# Shaping a nanobody against threonylcarbamoyladenylate synthase

A tyrosine on a surface loop marked this site, offering a broad aromatic face beside a largely acidic stretch of helix. The target was L-threonylcarbamoyladenylate synthase from Euryarchaeota, possibly a single domain of it, and the binder was a nanobody. All structures and binding outcomes here were computed, with no experimental measurements behind them.

Target sequence: MKISVSITEAVDLLKHGDVVVYPTETVYGLGCDIYSKNAVKKIYEIKKRPSDKPLSIAVADFDTIEDLAFIPNRDILRILLSRPITVVLKKKRSVPDYITGNSNKIGIRLPQHPIAYDLIKNFGSPITSTSANISGGAPPKSIDQVMLDIPFIDGGVVSGIPSTVVDLIDKKIIRSGIDDDFVMNILKDFMRKI

Starting nanobody: QVQLQESGGGLVQAGDSLRLSCTTSGSISDIRSMGWFRQAPGEEREFGASILRDGFTNYADSVKGRFTISRDNAKNTVYLQMNSLKAEDTAVYYCAASKGFLSSRASKYDYWGQGTQVTVSS

The two are predicted to dock like this:
């Protein structure tokens, strides 16, 4: 049975190695403490996701990214993360290997939704950023579309259009989504700069 | 409201080992991470290692493989085992604690000890 929780209750769940459903400006996400190996294992089991497919992470502030990843261009990263865009960077050792498998890359999101921001800010640590559905299914834009029996924060109806995923290491779009034209223009400028 | 006390510093020769301890007391229930930083004369405070309450660790490249951070939660103590010491390891070693996740940046640590001197002679 799906249970509605407050942000405070969701923070307590995260601190105890549990999983929560939370709204973003794109889709509903499935979050846990990235430093809880057992909680991350629950995410893969819930989603029926292959263990070699990496998860992305969500942060509440830009400066936290300096501890998690190498930033090739701070101005471009700040511009991209002002939008609902997932940016792939070279990870630092502070990102556990079980998040990224054999990859040296990490996808990072700075959610614009006030509930997601407050959840991550009050928890004080990064959380997983993945859609709240079984792999291959449609990402949910409302709680009614979340088929998972997981505690949730109800943020109403969100856009339902997944984030664009851009790789700043290889300078290419990995997945088109919201604002992909804007991302393409930023990438062209980044590749052309002198 | 949180007190950190380092111990175990001293004078050793290159190649020796040394174990530093940092005991926490006070209102420690909210502390999620602890770290060791070091400062040589005339230098900025440099990250050495950090550890989360659940045991996840991070190391600076300069000490990885030689230094090991560990914790004993029952004793509220974090250790830094320093092996194969070099003259460039000479510094004051500071223990630090944070309510947040582990960080290599000193500005992210809320509480600091007074430091313990480690001197490595040739």
């Amino acid at each position: 049975m799906k249970i509605s929780v407050s942000i405070t209750e969701a923070v307590d769940l995260l601190k105890h190695g549990d999983v929560v459903v939370y709204p973003t400006e794109t889709v509903y996400g499935l979050g846990c403490d990235i430093y809880s190996k057992n909680a991350v294992k629950k995410i893969y089991e819930i989603k029926k996701r292959p263990s070699d497919k990496p998860l992305s992470i969500a942060v509440a502030d830009f400066d936290t990214i300096e501890d998690l990843a190498f930033i090739p261009n701070r101005d471009i990263l700040r511009i991209l993360l002002s939008r609902p865009i997932t940016v792939v960077l070279k990870k630092k050792r502070s990102v556990p290997d079980y998040i990224t498998g054999n990859s040296n890359k990490i996808g990072i999101r700075l959610p614009q939704h006030p509930i997601a921001y407050d959840l991550i800010k009050n928890f004080g640590s990064p959380i997983t950023s993945t859609s709240a559905n079984i792999s291959g299914g449609a990402p949910p834009k409302s709680i009614d579309q979340v088929m998972l029996d997981i505690p949730f924060i109800d943020g109403g109806v969100v856009s339902g259009i997944p984030s664009t995923v851009v790789d700043l290491i290889d300078k290419k779009i990995i997945r088109s989504g919201i604002d992909d034209d804007f991302v393409m223009n930023i990438l062209k400028d980044f590749m052309r700069k002198i | 409201q949180v007190q950190l006390q380092e111990s175990g510093g001293g004078l050793v020769q290159a190649g020796d080992s040394l174990r530093l301890s940092c005991t926490t007391s006070g209102s420690i229930s909210d502390i999620r991470s602890m770290g060791w930083f070091r400062q040589a004369p005339g230098e900025e405070r440099e990250f050495g290692a950090s550890i989360l309450r659940d045991g996840f660790t991070n190391y600076a490249d300069s000490v990885k493989g030689r230094f090991t951070i560990s914790r004993d939660n029952a004793k509220n103590t974090v250790y830094l085992q320093m092996n194969s010491l070099k003259a460039e390891d000479t510094a004051v070693y500071y223990c630090a604690a944070s309510k947040g996740f582990l960080s290599s940046r000193a500005s992210k640590y809320d509480y600091w000890g007074q430091g313990t001197q480690v001197t490595v002679s040739s």

Residues are numbered sequentially along each chain, without an antibody numbering scheme. Each design made one substitution in the best design so far, within the nanobody's binding loop CDR2 or CDR3.

## 1. Serine in place of Leu52

The binder's Leu52, in CDR2, rested against the target's Tyr35. Next to the starting design, the serine variant was predicted to bind far worse. No reliable docked arrangement emerged; perhaps serine was too small to support this part of the loop.

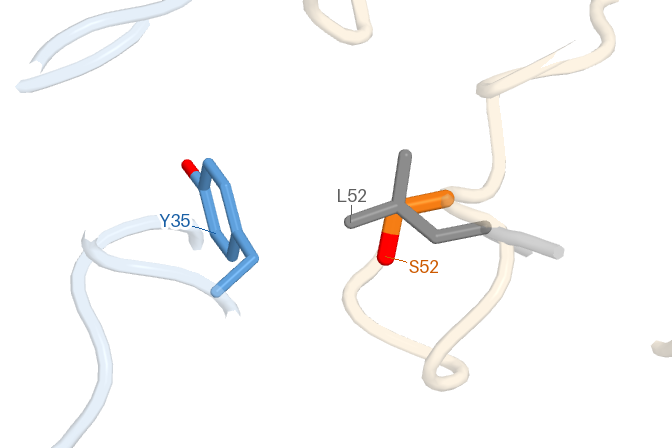
Serine (orange) in place of Leu52 (gray), with the target's Tyr35 (blue). Dashes in these pictures mark polar contacts in a single prediction; a bond that most other predictions lack is treated as absent in the text.

## 2. Glycine in place of Asn58

The binder's Asn58, in CDR2, only grazed the target's Arg93 and Ser94. Carrying glycine there, the nanobody was expected to attach much less firmly. Its position on the target became uncertain. Removing the side chain may have cost local support and made the backbone too flexible.

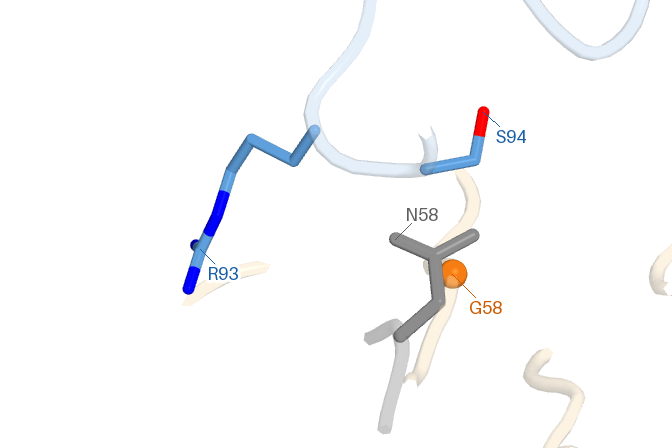
Glycine in place of Asn58, with the target's Arg93 and Ser94.

## 3. Phenylalanine in place of Asp54

The binder's Asp54, also in CDR2, lay at the fringe of the target's Tyr35. Judged against the starting design, the phenylalanine variant's modelled hold was far looser. No convincing complex formed, suggesting that a bulky, nonpolar ring suited this spot poorly.

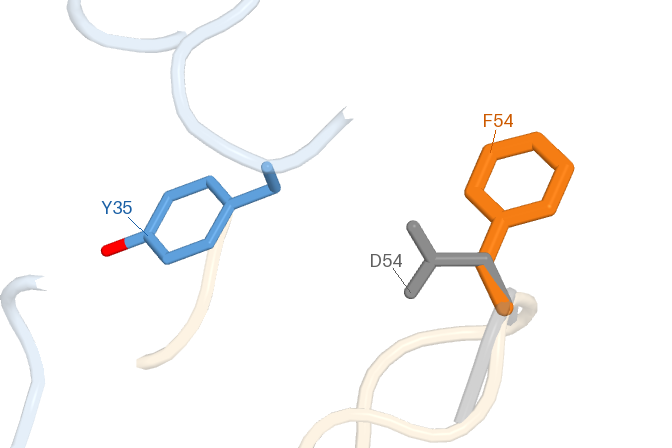
Phenylalanine in place of Asp54, laid onto the earlier design's pose, with the target's Tyr35.

## 4. Methionine in place of Leu52

The binder still had Leu52 against the target's Tyr35. For predicted binding, methionine there was beneficial, and this became the best design so far. Methionine leaned on the same ring, and its flexible, unbranched chain may have fitted the space more easily.

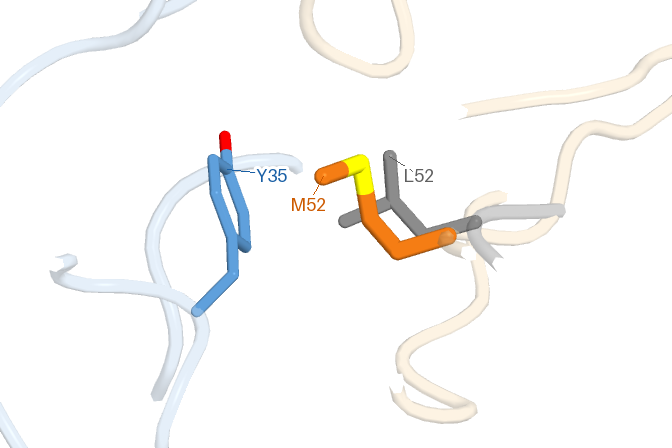
Methionine in place of Leu52, with the target's Tyr35.

## 5. Threonine in place of Ser103

In CDR3, the binder's Ser103 hydrogen-bonded to Asp67 on the target's helix. Next to the best design so far, the threonine variant was predicted to bind far worse.

The hydrogen bond survived, but the binder's Arg32 lost contact with the target's Phe123, and its Asn58 with the target's Ser94. Threonine's extra methyl group may have shifted the binder's seating.

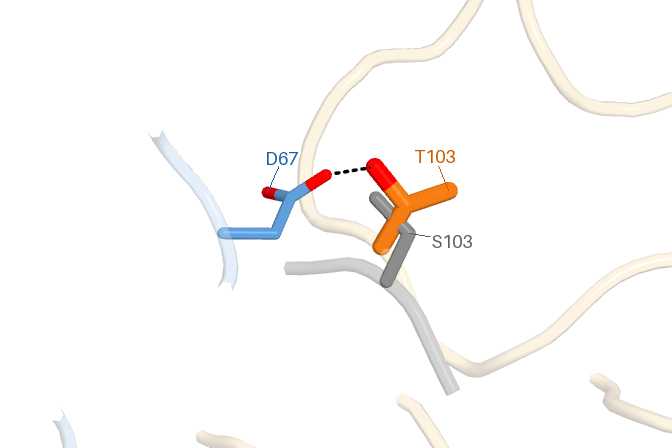
Threonine in place of Ser103, with the target's Asp67.

## 6. Glutamate in place of Asp54

In the Met52 design, the binder's Asp54 sat near another negative charge, the target's Asp33. Carrying glutamate there, the nanobody was expected to attach more firmly, and the substitution was kept.

The like charges remained close, but the interface rearranged. The binder's Asn58 gained a hydrogen bond to Asp67, its Phe101 reached Leu68, and its Lys108 formed a salt bridge with Asp61. Contacts with the target's Ser94 and Phe123 were lost. The longer side chain perhaps allowed a better seating against the helix.

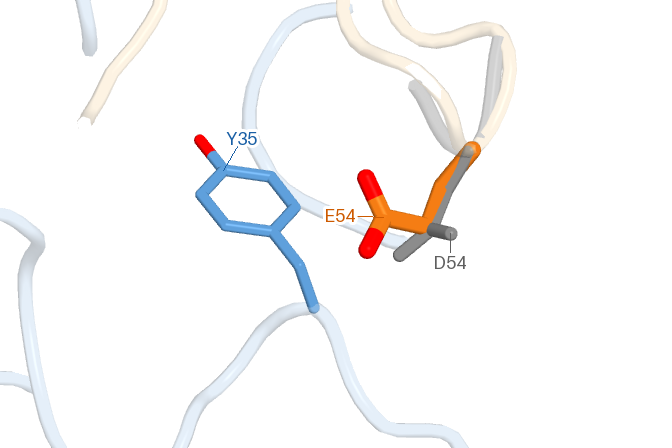
Glutamate in place of Asp54, with the old binder laid onto the new pose and the target's Tyr35 drawn.

## 7. Serine in place of Asn58

The binder's Asn58 now hydrogen-bonded to the target's Asp67. Judged against the best design so far, the serine variant's computed hold was looser. Serine made no lasting contact with the target, probably because it lacked the reach of asparagine's amide.

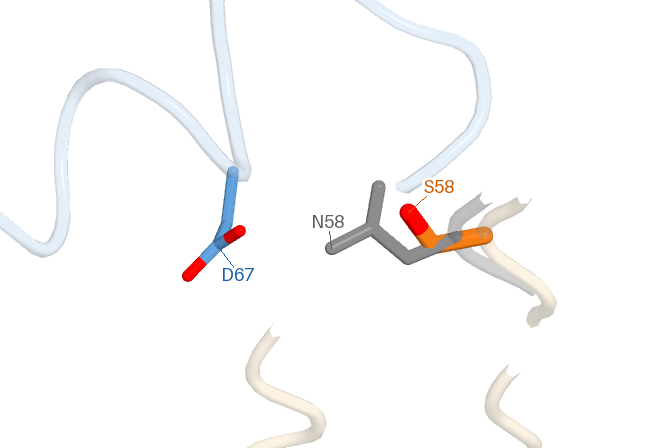
Serine in place of Asn58, with the target's Asp67.

## 8. Arginine in place of Phe101

The binder's Phe101, in CDR3, nestled among the target's Tyr35, Thr64, Asp67, Leu68, Ser125 and Pro126, with a backbone hydrogen bond to Gly124. For predicted binding, arginine there was severely detrimental.

Arginine made a salt bridge with Asp67 and a hydrogen bond to Thr64, but lost Tyr35, Leu68 and the backbone bond. The new polar contacts apparently could not replace a well-fitted nonpolar ring.

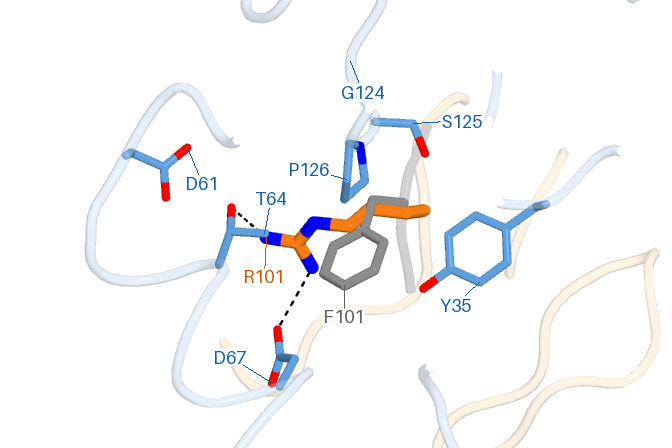
Arginine in place of Phe101, with target residues including Tyr35, Thr64, Asp67 and Pro126.

## 9. Arginine in place of Phe56

The binder's Phe56, in CDR2, lay against the target's Tyr35 and Pro96. Next to the best design so far, the arginine variant was predicted to bind worse.

Arginine kept both contacts, touched Ser94 and hydrogen-bonded to the backbone of the target's Arg93. Even so, a flexible, charged chain probably matched the tyrosine and proline rings less well than a flat aromatic face did.

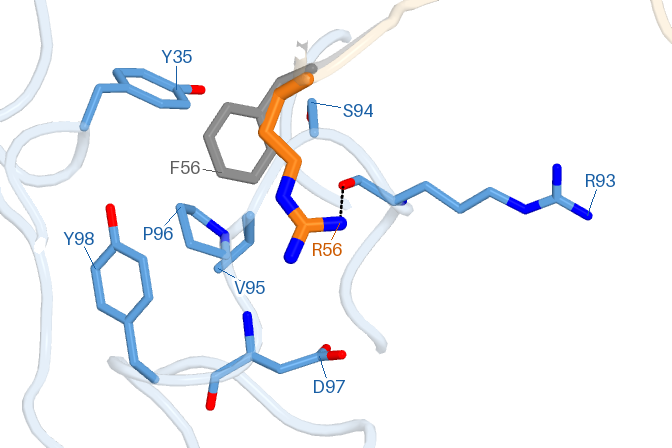
Arginine in place of Phe56, with target residues including Tyr35, Arg93, Ser94 and Pro96.

## 10. Asparagine in place of Met52

The binder's Met52 pressed against the target's Tyr35. Carrying asparagine there, the nanobody was expected to attach more firmly, making this the best design so far, with Glu54 retained.

Asparagine only brushed Tyr35, while the binder's Leu102 came to rest on that ring. A medium-sized side chain may have supported the loop, as serine could not, while leaving room for CDR3.

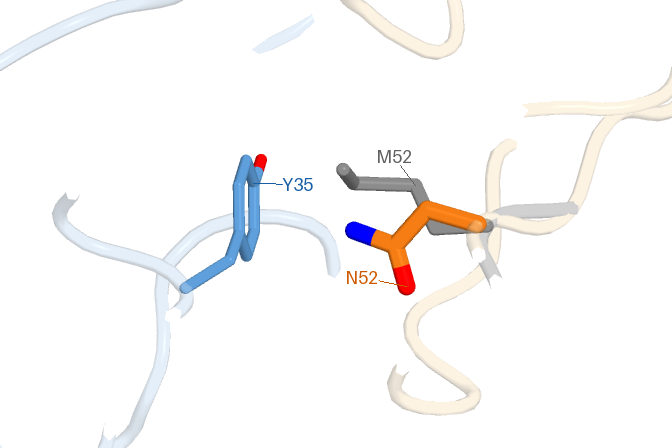
Asparagine in place of Met52, with the target's Tyr35.

## 11. Tyrosine in place of Phe56

The binder's Phe56 now touched the target's Tyr35, Pro96 and Tyr98. Judged against the best design so far, the tyrosine variant's modelled hold was neither clearly firmer nor looser, so phenylalanine stayed. Tyrosine exchanged the Tyr98 contact for Ser94 but still covered Tyr35 and Pro96, suggesting that the ring mattered most.

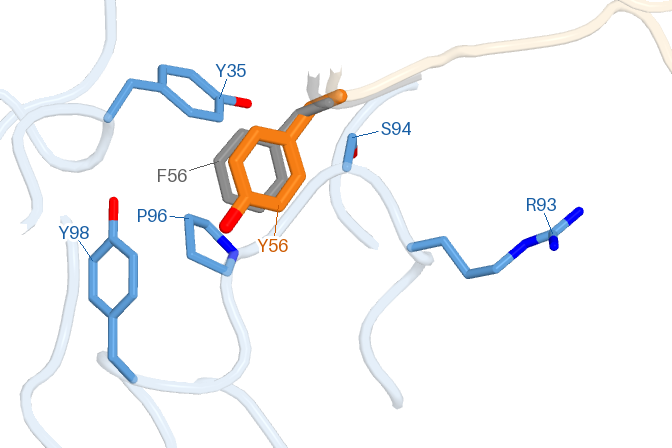
Tyrosine in place of Phe56, with target residues including Tyr35, Ser94, Pro96 and Tyr98.

## 12. Phenylalanine in place of Ser104

The binder's Ser104, in CDR3, hydrogen-bonded to the target's Asp67 through both backbone and side chain. For predicted binding, phenylalanine there was strongly detrimental.

The ring lay against Glu66 and Asp67, and the backbone bond persisted. However, the hydroxyl's bond was gone, and the binder's Asn58 also lost its bond to Asp67, although Ser103 gained one. Bulk probably disturbed the polar network around this aspartate.

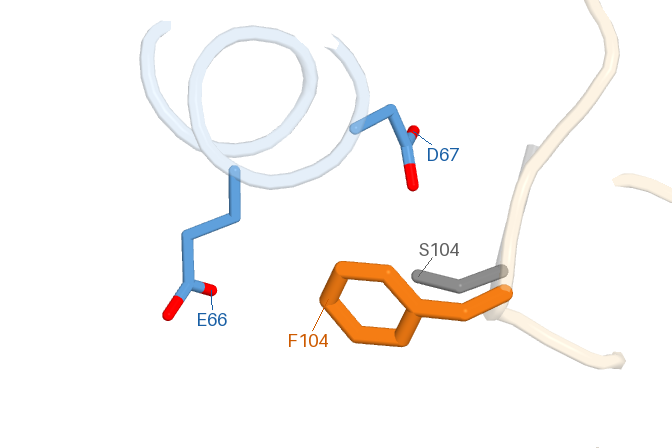
Phenylalanine in place of Ser104, with the target's Glu66 and Asp67.

## 13. Proline in place of Ser104

Here too, the starting point was the binder's Ser104, bonded to the target's Asp67. Next to the best design so far, the proline variant was predicted to bind far worse. It found no dependable placement. Proline has neither a backbone NH nor a hydroxyl to donate, which likely removed this anchor.

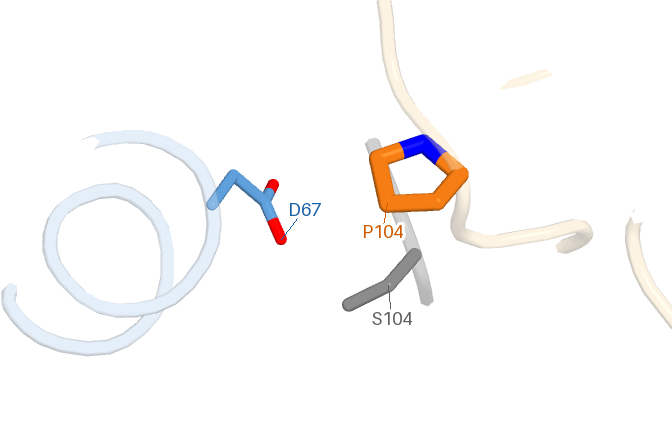
Proline in place of Ser104, with the target's Asp67.

## 14. Histidine in place of Arg105

The binder's Arg105, in CDR3, formed salt bridges with the target's Asp63 and Glu66, but lay near its positively charged Arg74. Carrying histidine there, the nanobody was expected to attach with about equal firmness, and arginine stayed.

Histidine rested on Asp63 and hydrogen-bonded to Glu66. Relief from the repulsion with Arg74 may have offset the lost salt bridges.

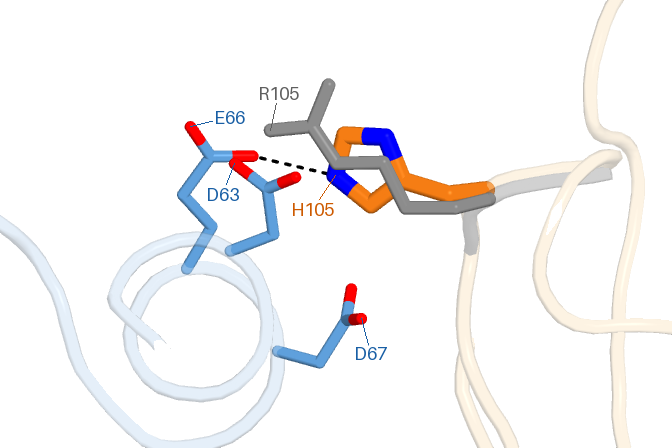
Histidine in place of Arg105, with the target's Asp63, Glu66 and Asp67.

## 15. Tyrosine in place of Phe101

The binder's Phe101 occupied the space bounded by the target's Tyr35, Thr64, Asp67, Leu68, Ser125 and Pro126. Judged against the best design so far, the tyrosine variant's computed hold was far looser.

Tyrosine hydrogen-bonded to Thr64 and Asp67 and kept the backbone bond to Gly124, while the binder's Arg32 gained contacts with Phe123. Like arginine, however, tyrosine lost Tyr35 and Leu68, suggesting that a polar tip drew the side chain out of its snug position.

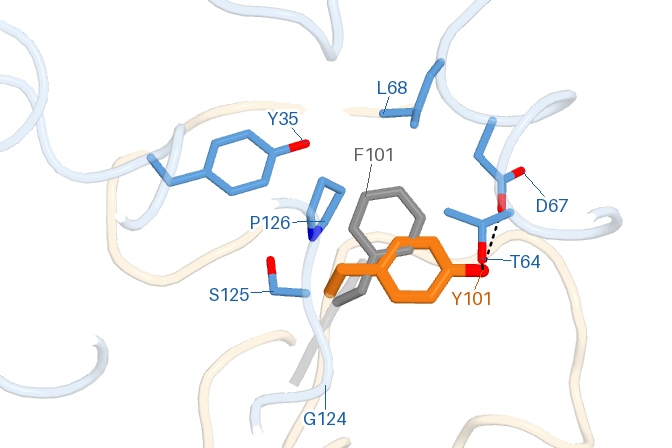
Tyrosine in place of Phe101, with target residues including Tyr35, Thr64, Asp67 and Leu68.

## 16. Tyrosine in place of Ser104

The binder's Ser104 still held the target's Asp67 by backbone and hydroxyl. For predicted binding, tyrosine there was highly detrimental.

Tyrosine kept the backbone bond and hydrogen-bonded to Glu66, but the binder's Arg105 lost its salt bridge to that glutamate. The binder's Ser103 gained a bond to Asp67, while its Asn58 switched to that aspartate's backbone. A distant hydroxyl on a large ring apparently could not do serine's job.

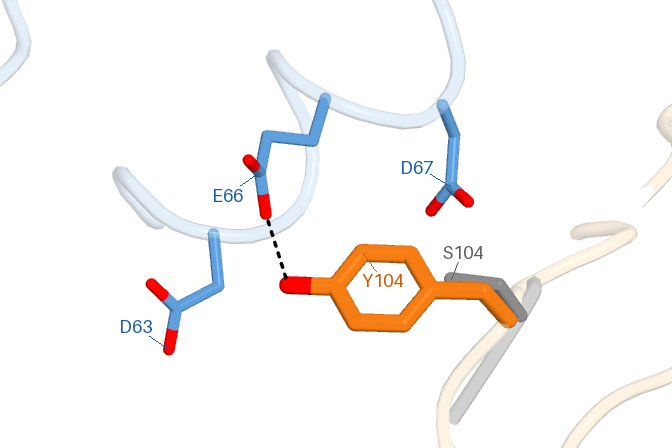
Tyrosine in place of Ser104, with the target's Asp63, Glu66 and Asp67.

## What this target wanted from a binder

The best overall was design 10, carrying asparagine in place of Leu52 and glutamate in place of Asp54. It was predicted to bind far better than the starting nanobody, with a confidently modelled interface.

Final nanobody: QVQLQESGGGLVQAGDSLRLSCTTSGSISDIRSMGWFRQAPGEEREFGASINREGFTNYADSVKGRFTISRDNAKNTVYLQMNSLKAEDTAVYYCAASKGFLSSRASKYDYWGQGTQVTVSS

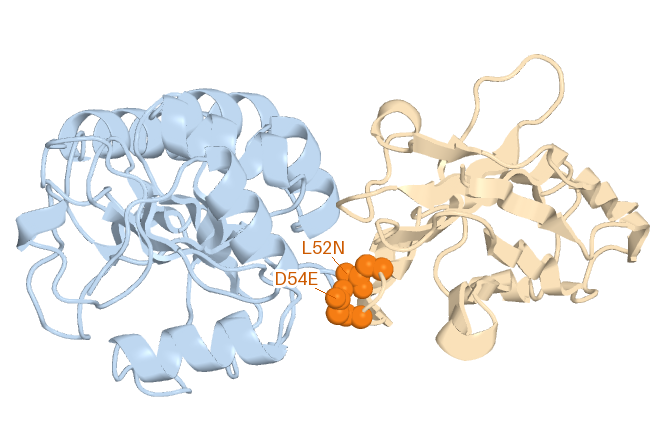
The final complex, with the target pale blue, the binder pale orange and the side chains that differ from the start as orange spheres.

Around the target's Tyr35, the predictions favored nonpolar packing: phenylalanine at binder position 101, also reaching Leu68 and Pro126, and phenylalanine or tyrosine at 56, also covering Pro96. The binder's Leu102 joined this cluster. Nearby, asparagine did best at 52 and glutamate at 54.

Along the target's acidic stretch, the predictions favored precisely placed polar groups. The binder's Asn58 and Ser104 hydrogen-bonded to Asp67, and its Lys108 paired with Asp61. Either arginine or histidine served at 105, facing Asp63 and Glu66.

The predictions argued against very small residues at binder positions 52 and 58, phenylalanine at 54, arginine at 56, a polar tip at 101, threonine at 103, and aromatic rings or proline at 104. New hydrogen bonds and salt bridges did not make up for disturbing the ring packing or the network around Asp67.